Shaping a minibinder against the copper chaperone PCu(A)C

The starting design was a 92-residue minibinder that laid its sheet and a long loop against the copper chaperone PCu(A)C from unclassified Nitrosomonadales. All structures here were computed, and every verdict on binding came from calculation rather than measurement.

The target sequence shown, possibly a single domain, was: MIKPYQSGPHKFGWLLLALLLSTGVHADGIQVDGAWARAVPGRDSANVFMFITSVQDATLVGASSPAAKAVELRTMTHKGSMMTTHGVESVSLPANKRVDMTSIHGYHLALTGLSAPLQAGATVPLTLNVETAGKQNIKVDVRAEVRPAKK

The binder began as: DYIVRRIRADNGLEYLYIKLEKDGKTYEFFIFPNASEYGYDDDDPNIVIVLLVIDGKPFPYKKYTREEMKEILKKDLGAPEEVLEAYDEFLQ

A model of the two together, with the target as the first chain:
């Protein structure tokens, strides 16, 4: 391997890919990155946000967490002037597209019935249920970092 | 004829709703501030997230700067001064 022009313990040549590996990669071709959580003020619930990429056409069909009684897939819709949230049965994961689930206005996860308050800096474990085009069901373990409220 | 109102969604999020008529079409804007409780990766306070509905047909959410969205309301839609003032006050 050629030593890169860059120096340091991480050798920038082919090791530049190591800096990109701050994300979780699963052998099943599902990658989750940027997972984080934020508690809903005044409630025993939280939202979880992430990016998901699948190497093949797949569908996110559910999730669970030992930290909550339920995890729901949610989005927002409108009726007249009113925006409402509602559950969806699934989220499409088109092959090789980085699906953005980082907005409360789009697809996201909602944890309800939290067993304990979330502490900023802690992590929330989740298991995602993904169904591939071949009808395989894959469980993907995710750890979401709890972020503090921003000003 | 127009409507401008602050509305709270069922999840507690507050948005500004604007309904305008122009050239025989009805434009509805649902304007959300880019705040940390909304789950976004960037925290640029000059960004708003907008759902636009034209004659009942919703378009995908789109990000604008506060200035871009105000220019659209003013120049493209001819929004009255009262709407532009409410927009500025909402985003303070």
């Amino acid at each position: 391997m050629i030593k890169p022009y860059q120096s340091g313990p991480h050798k920038f040549g082919w090791l530049l890919l190591a800096l990109l590996l701050s994300t979780g990669v699963h052998a099943d071709g599902i990658q989750v990155d940027g997972a984080w959580a934020r508690a809903v003020p005044g409630r025993d619930s939280a939202n979880v946000f992430m990016f998901i990429t699948s190497v093949q056409d797949a569908t996110l069909v559910g999730a669970s967490s030992p930290a909550a009684k339920a995890v729901e897939l949610r989005t927002m819709t409108h009726k007249g002037s009113m925006m409402t949230t509602h559950g969806v049965e699934s989220v499409s994961l088109p092959a090789n597209k980085r699906v953005d689930m980082t907005s409360i206005h789009g697809y996201h996860l909602a944890l309800t019935g939290l067993s304990a308050p979330l502490q900023a800096g802690a992590t929330v474990p989740l298991t995602l249920n993904v169904e591939t085009a071949g009808k395989q069901n894959i469980k993907v373990d995710v750890r979401a970092e709890v972020r503090p409220a921003k000003k | 004829d127009y409507i401008v109102r602050r509305i709270r969604a069922d999840n507690g999020l507050e948005y500004l709703y604007i309904k305008l008529e122009k050239d025989g079409k009805t434009y509805e804007f649902f304007i959300f501030p880019n705040a940390s409780e909304y789950g976004y990766d960037d925290d640029d306070p000059n960004i708003v997230i907008v759902l636009l509905v034209i004659d009942g047909k919703p378009f995908p959410y789109k990000k604008y700067t506060r200035e871009e969205m105000k220019e659209i309301l003013k120049k493209d839609l001819g929004a009255p001064e009262e709407v532009l003032e409410a927009y500025d006050e909402f985003l303070q």

Binder residues Ile7, Ala9, Tyr15, Tyr17, Phe30 and Leu51 covered the target's His78 and Ser81 to Met83, while the loop from Ser36 to Asp43 reached target Trp36, Arg38, His105 and Lys150. In what follows, changed residues belong to the binder and their contact partners to the target.

The first candidate combined Asp10→Gln, Phe30→Asp and Asp41→Arg. Asp10 had hydrogen-bonded to Thr85, Phe30 had rested on His78, Ser81 and Met83, and Asp41 on Trp36. Predicted affinity was far lower, and no reliable pose emerged. Putting a charge where a ring had covered methionine may have been costly.

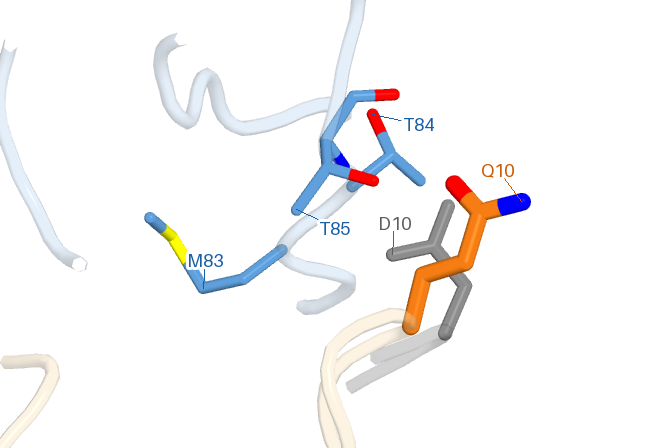
Asp10→Gln near target Met83, Thr84 and Thr85, overlaid on the earlier pose, with the old side chain gray, the new orange and target residues blue. Each close-up shows one of several predicted models, with close polar atoms joined by dashes; the text follows the consensus of the predictions, so the two can differ.

Next came Gly39→Asp, Tyr40→Thr and Tyr61→Asn. The glycine had only grazed the target, both tyrosines had touched His105, and Tyr40 had hydrogen-bonded to it. Predicted binding was about the same, so the start remained the current lead. Asp39 and Asn61 each hydrogen-bonded to His105, perhaps compensating for the missing rings.

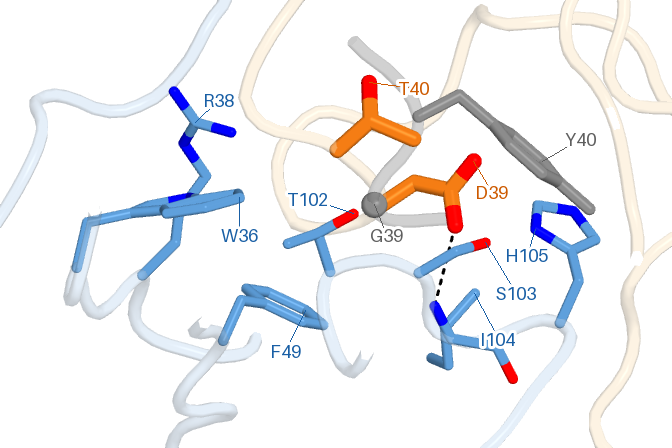
Tyr40→Thr and Gly39→Asp near target Trp36, Arg38 and His105.

Ser36→Ala, Leu51→Gln and Tyr61→Gly altered a serine whose backbone bonded to Arg38, a leucine against His78 and Met83, and the ring on His105. The set was predicted to weaken binding. Ala36 lacked that bond, Gln51 only brushed Met83 and Gly61 made no lasting contact, suggesting that packing was lost with nothing in return.

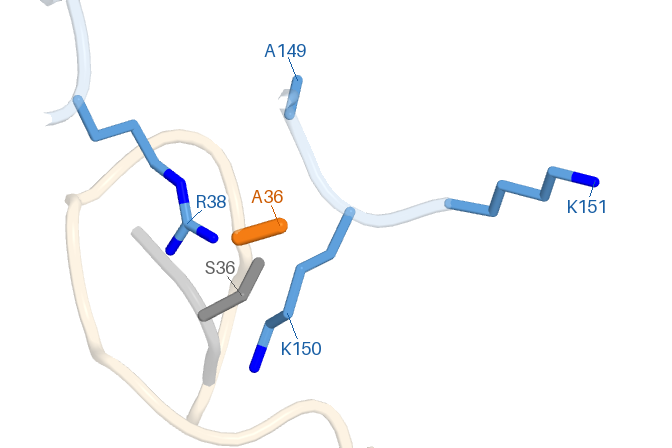
Ser36→Ala beside target Arg38 and Lys150.

Another candidate carried Asp10→Ala, Phe32→Met and Tyr40→Ala. Asp10 had bonded to Thr85, Phe32 had spanned Met83 and His105, and Tyr40 had bonded to His105. The result was a large predicted loss. Both alanines were nearly out of contact and Met32 kept only His105, so the interface probably thinned in several places at once.

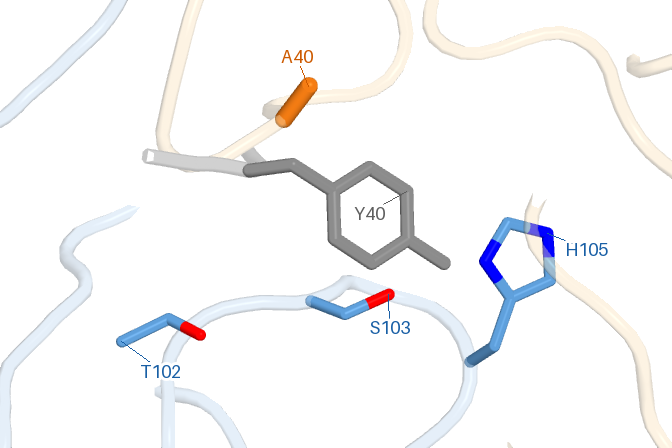
Tyr40→Ala near target Thr102, Ser103 and His105.

Asn11→Met, Phe30→Gln and Gly39→Ser replaced a contact with Thr85, the ring over His78, Ser81 and Met83, and the scarcely engaged glycine. This candidate was predicted to bind much more weakly and could not be placed with confidence. Both polar replacements for Phe30 had now accompanied an uncertain pose, hinting that this patch favored a hydrophobic cover.

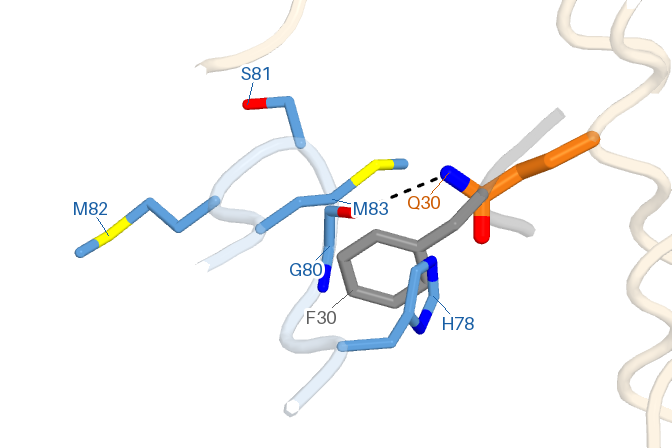
Phe30→Gln facing target His78, Ser81 and Met83.

Ala9→Thr, Glu37→Arg and Val53→Met were tried together. Ala9 had sat on Met83, Glu37 had skimmed Arg38, and Val53 had touched His78. Predicted affinity fell sharply. Arg37 gained a backbone bond with Lys150 and Met53 kept His78, but Thr9 hardly reached Met83 and binder Asp10 lost its bonds to Thr85. The branched threonine may have disturbed a close fit.

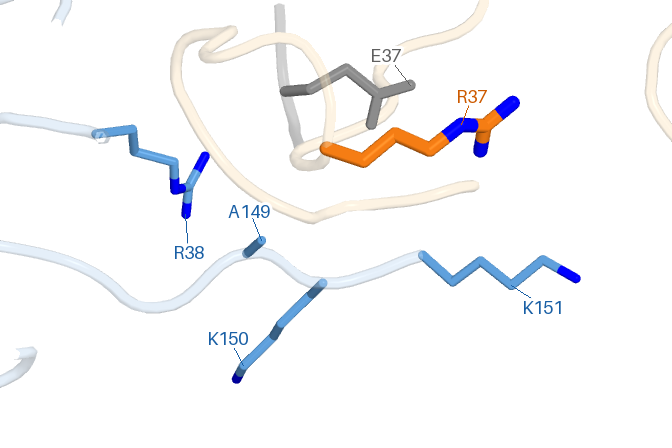
Glu37→Arg near target Arg38 and Lys150.

Glu37→Asp and Tyr38→Asp changed the glutamate at the fringe of target Arg38 and a tyrosine lying against Ile104. The pair was predicted to strengthen binding and became the current lead. Asp37 hydrogen-bonded to Ser103, Ile104 and Lys150, while Asp38 lay against Arg38 and Phe49. Short acidic side chains plausibly suited this polar, positively charged region, though their separate contributions were unknown.

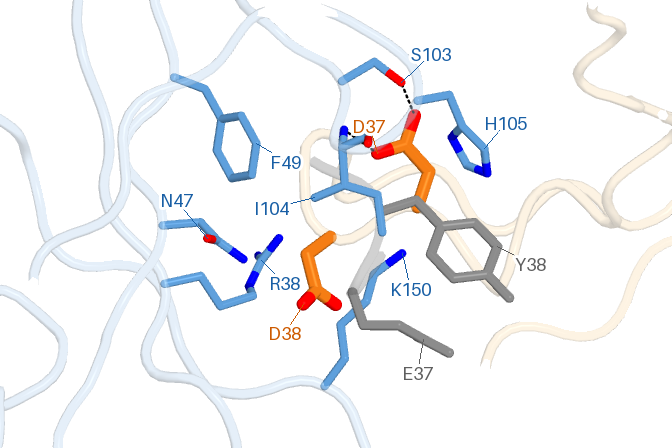
Tyr38→Asp and Glu37→Asp among target Arg38, Phe49, Ser103, Ile104 and Lys150.

On that background came Tyr40→Pro, Asp41→Glu and Asp42→Thr. Tyr40 now bonded to Thr102 and Lys150, Asp41 formed salt bridges with Arg38 and Arg147, and Asp42 had no steady partner. Predicted affinity was lower. Pro40 made little contact, Thr42 none that lasted, and Glu41 touched Trp36 but bridged only to Arg147. The longer acid may have fitted the arginine pair less well.

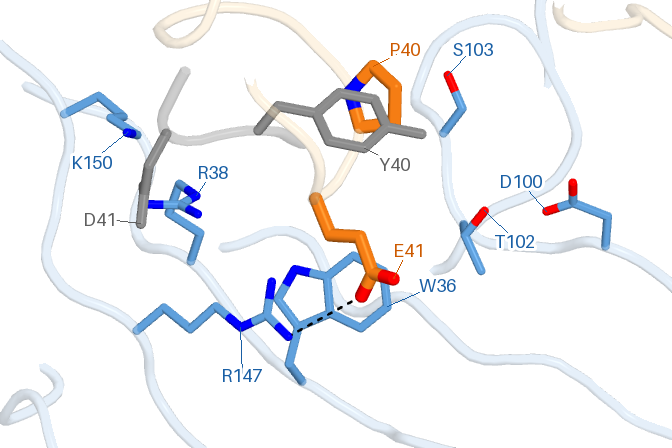
Tyr40→Pro and Asp41→Glu near target Trp36, Arg38, Thr102 and Arg147.

Phe32→Pro, Ser36→Thr and Asp37→Tyr replaced a ring on Met76, Met83 and His105, a loosely engaged serine, and the aspartate bonded to Ser103, Ile104 and Lys150. A large predicted loss followed, and the pose shifted. Pro32 kept only His105 and Tyr37 moved to target Pro41. Proline lacks the backbone hydrogen that pairs strands, so it may also have distorted the sheet.

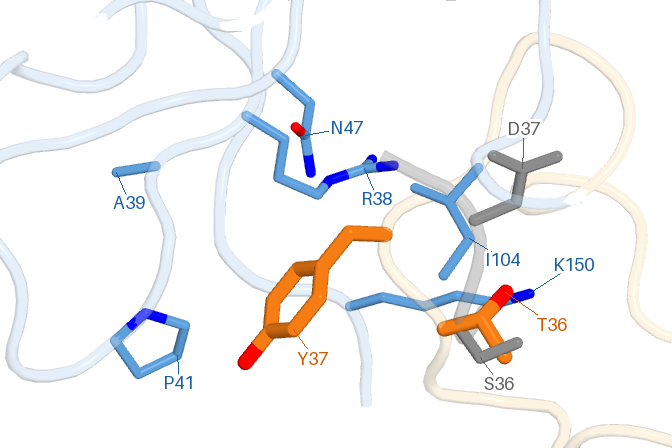
Asp37→Tyr and Ser36→Thr near target Pro41, Ile104 and Lys150, with the old binder overlaid.

Asp37→Asn, Leu51→Gly and Val53→Leu involved the same aspartate, a leucine now against His105, and the valine on His78. Together they were predicted to weaken binding greatly. Asn37 lost the bonds to Ser103 and Ile104, Gly51 lost contact, and Leu53 stayed on His78. Removing the charge or leaving a gap in the sheet's surface could each have contributed.

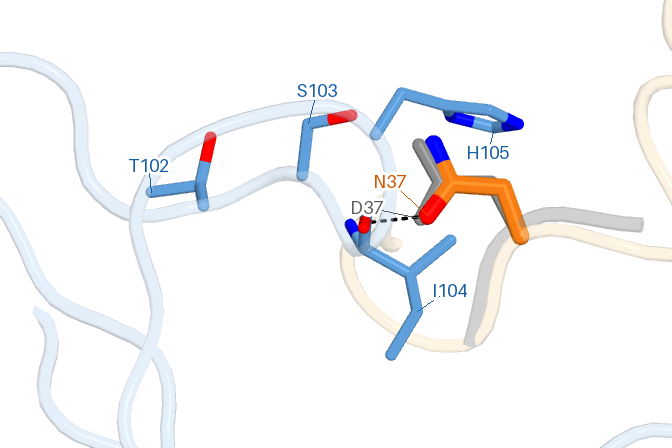
Asp37→Asn beside target Ser103, Ile104 and His105.

Phe32→Tyr, Ser36→Tyr and Asp37→Leu revisited the ring on the two methionines and His105, the peripheral serine and the hydrogen-bonding aspartate. Predicted binding was far weaker. Tyr32 left both methionines, Tyr36 found no partner, and Leu37 merely leaned on Ile104. Leucine's side chain cannot hydrogen-bond, which likely explained part of the drop.

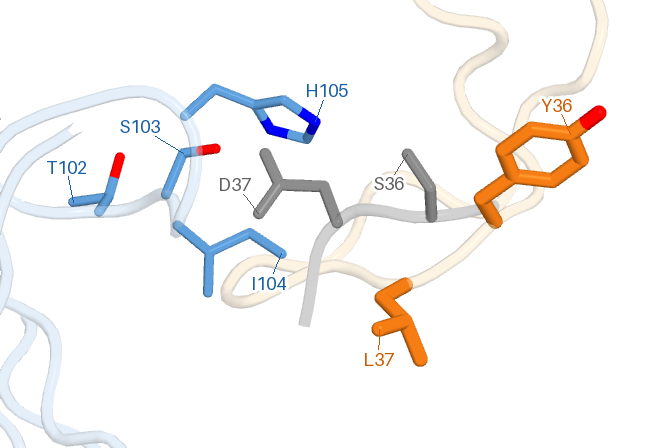
Asp37→Leu and Ser36→Tyr near target Ser103, Ile104 and His105.

Ala35→Asn, Tyr40→Pro and Asp42→Thr changed an alanine that grazed Lys150, the tyrosine bonded to Thr102 and Lys150, and an unengaged aspartate. This gave a predicted gain and a new current lead. Asn35 and Pro40 touched little, but the backbones of binder Thr42 and Ser36 bonded to Lys150, and binder Asp38 bonded to Asn47. The loop may have settled into a better shape. Since Pro40 and Thr42 had fared worse alongside Glu41, keeping Asp41 or adding Asn35 apparently mattered.

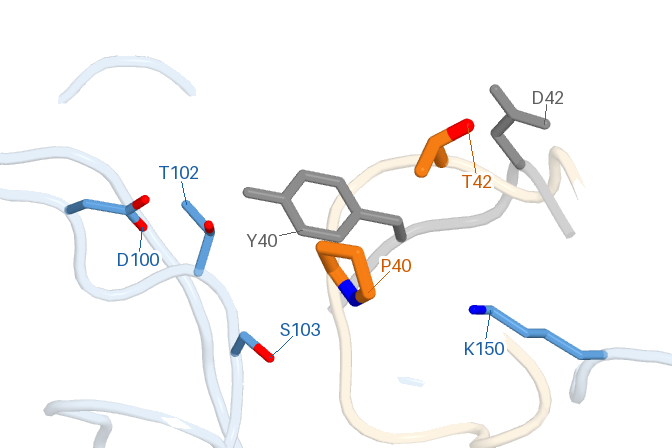
Tyr40→Pro and Asp42→Thr near target Thr102, Ser103 and Lys150.

Then came Leu51→Lys, Lys63→Leu and Asp76→Glu. Leu51 by now only brushed Met83 and His105, and the other two had no steady target contact. The candidate was predicted to bind more tightly and took over as the current lead. Lys51 lay along Met76 and Met83 and hydrogen-bonded to the backbones of Met76 and His105. As the only new residue touching the target, it was the likeliest contributor, offering a greasy stem and a hydrogen-bonding tip.

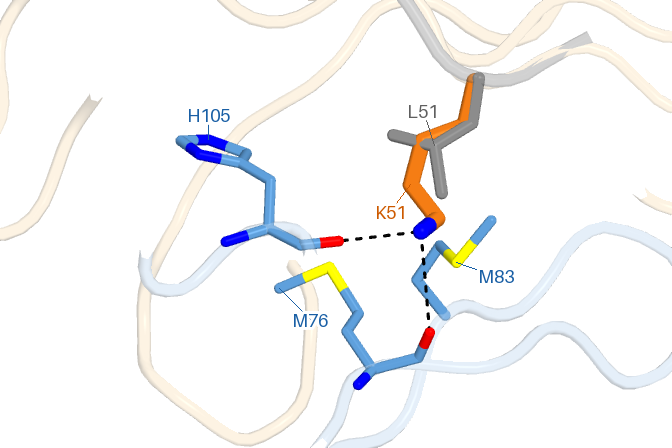
Leu51→Lys among target Met76, Met83 and His105.

Leu13→Arg, Asp38→Glu and Asp41→Asn followed. Leu13 had touched His105, Asp38 had paired with Arg43 and Asn47 while contacting Phe49 and Ile104, and Asp41 had sat on Trp36 and bridged to Arg147. Predicted affinity went down. Arg13 lost contact, Glu38 kept only Ile104, and Asn41 made a hydrogen bond in place of the salt bridge. Both length and charge seemed to matter in this loop.

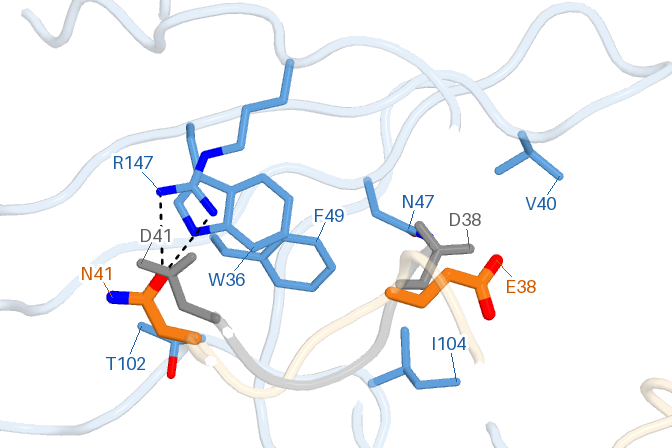
Asp38→Glu and Asp41→Asn near target Trp36, Asn47, Phe49, Ile104 and Arg147.

Glu28→Ala and Asp43→Arg altered two acids that had just reached Gly80 and Lys150, respectively. The outcome was a predicted loss. Ala28 made no steady contact, and the new arginine brought its positive charge close to Lys150, while binder Asp38 lost its salt bridge to target Arg43. Repulsion may have unsettled the loop.

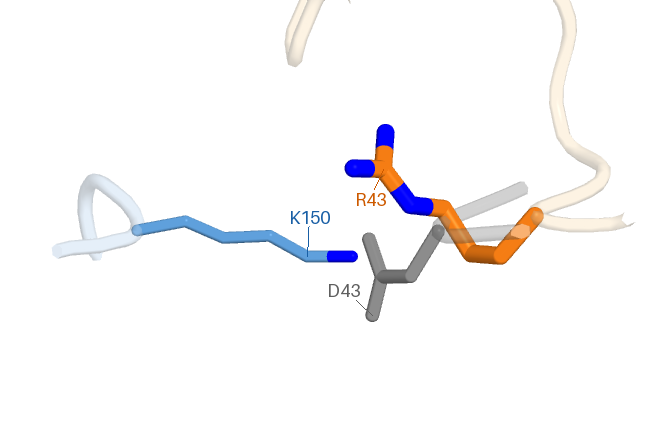
Asp43→Arg beside target Lys150.

Asp37→Gln, Asp38→Ser and Asp41→Pro replaced three acids. Asp37 now contacted Arg38, Val40, Ala149 and Lys150, and the others held the bridges to Arg43 and Arg147. The candidate was predicted to bind more weakly. Gln37 touched only target Pro41, Ser38 bonded through its backbone to Ser103 and Ile104, and the new proline grazed Thr102. Losing both salt bridges was a plausible cause.

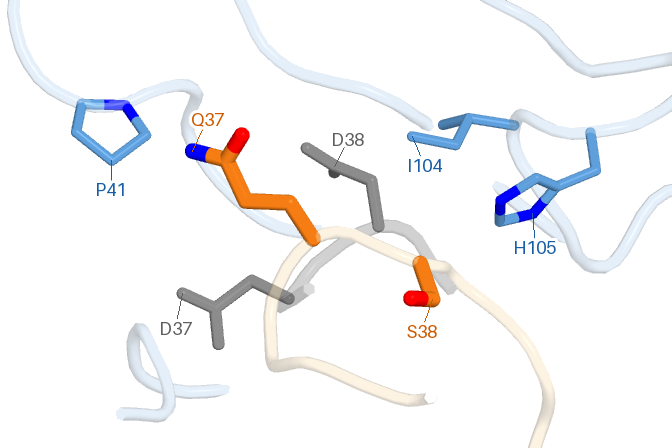
Asp38→Ser and Asp37→Gln near target Pro41, Ile104 and His105, with the old binder overlaid.

Ile7→Leu, Asp37→Ser and Pro40→Tyr changed a contact with Ser81 and Met82, along with two residues hydrogen-bonded to Lys150. Predicted affinity was lower. Leu7 lost Met82, Ser37 simply touched Lys150, and Tyr40 skimmed Trp36 and Thr102. The unchanged binder Asp38 also lost its bridge to Arg43, suggesting that the loop's residues positioned one another.

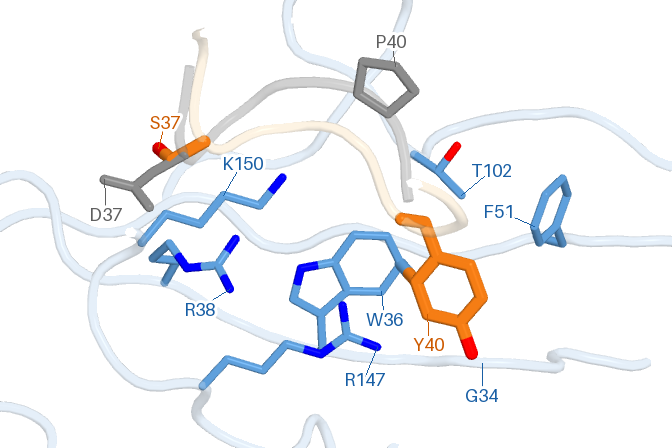
Pro40→Tyr and Asp37→Ser near target Trp36, Thr102 and Lys150, with the old binder overlaid.

Tyr17→Trp, Pro40→Ala and Lys51→Phe replaced the ring on Ser81, the proline whose backbone bonded to Lys150, and the lysine bonded to Met76 and His105. The predicted loss was large. Trp17 and Ala40 preserved the old contacts, while Phe51 touched Met76, Met83 and His105 without hydrogen bonds. Hydrophobic contact alone probably could not replace the lysine's tip, although the other changes may have contributed.

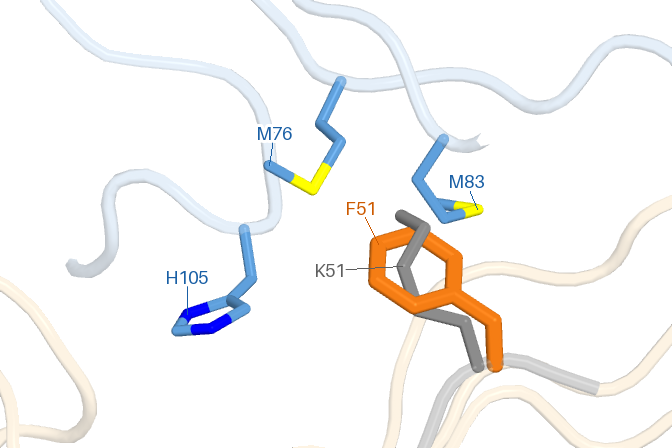
Lys51→Phe among target Met76, Met83 and His105.

The best design overall was therefore the candidate that introduced Lys51. It carried Ala35→Asn, Glu37→Asp, Tyr38→Asp, Tyr40→Pro, Asp42→Thr, Leu51→Lys, Lys63→Leu and Asp76→Glu, had a confidently modelled interface, and was predicted to bind far more tightly than the start.

Its sequence was: DYIVRRIRADNGLEYLYIKLEKDGKTYEFFIFPNNSDDGPDTDDPNIVIVKLVIDGKPFPYKLYTREEMKEILKKELGAPEEVLEAYDEFLQ

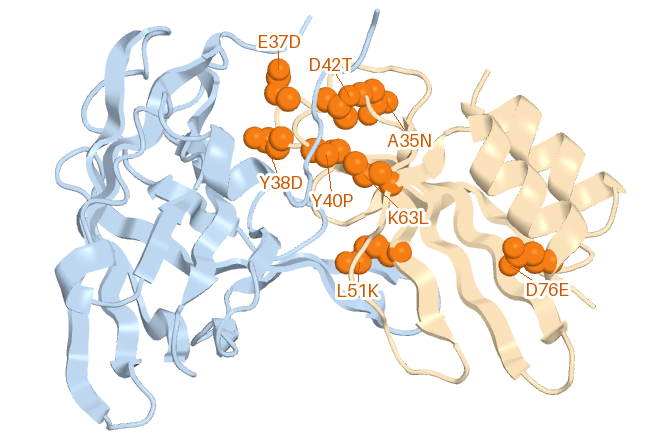
The final complex, with the target pale blue, the binder pale orange and side chains that differ from the start as orange spheres.

Because changes always came in groups, the preferences at single positions remained inferences. Over the target's Met76, His78, Ser81 to Met83 and His105, the predictions favored a close hydrophobic cover from binder Ile7, Ala9, Phe30 and Phe32, with Lys51 reaching in to bond to the backbone and Asp10 holding Thr85 at the edge. Toward target Arg38, Arg43, Arg147 and Lys150, they favored short acids at binder positions 37, 38 and 41, in a loop whose backbone could bond to Lys150, as at Pro40 and Thr42. They argued against polar replacements for Phe30, losing methionine contact at position 32, glycine, glutamine or phenylalanine at 51, lengthening or neutralizing the loop's aspartates at 37, 38 and 41, and placing a positive charge beside target Lys150.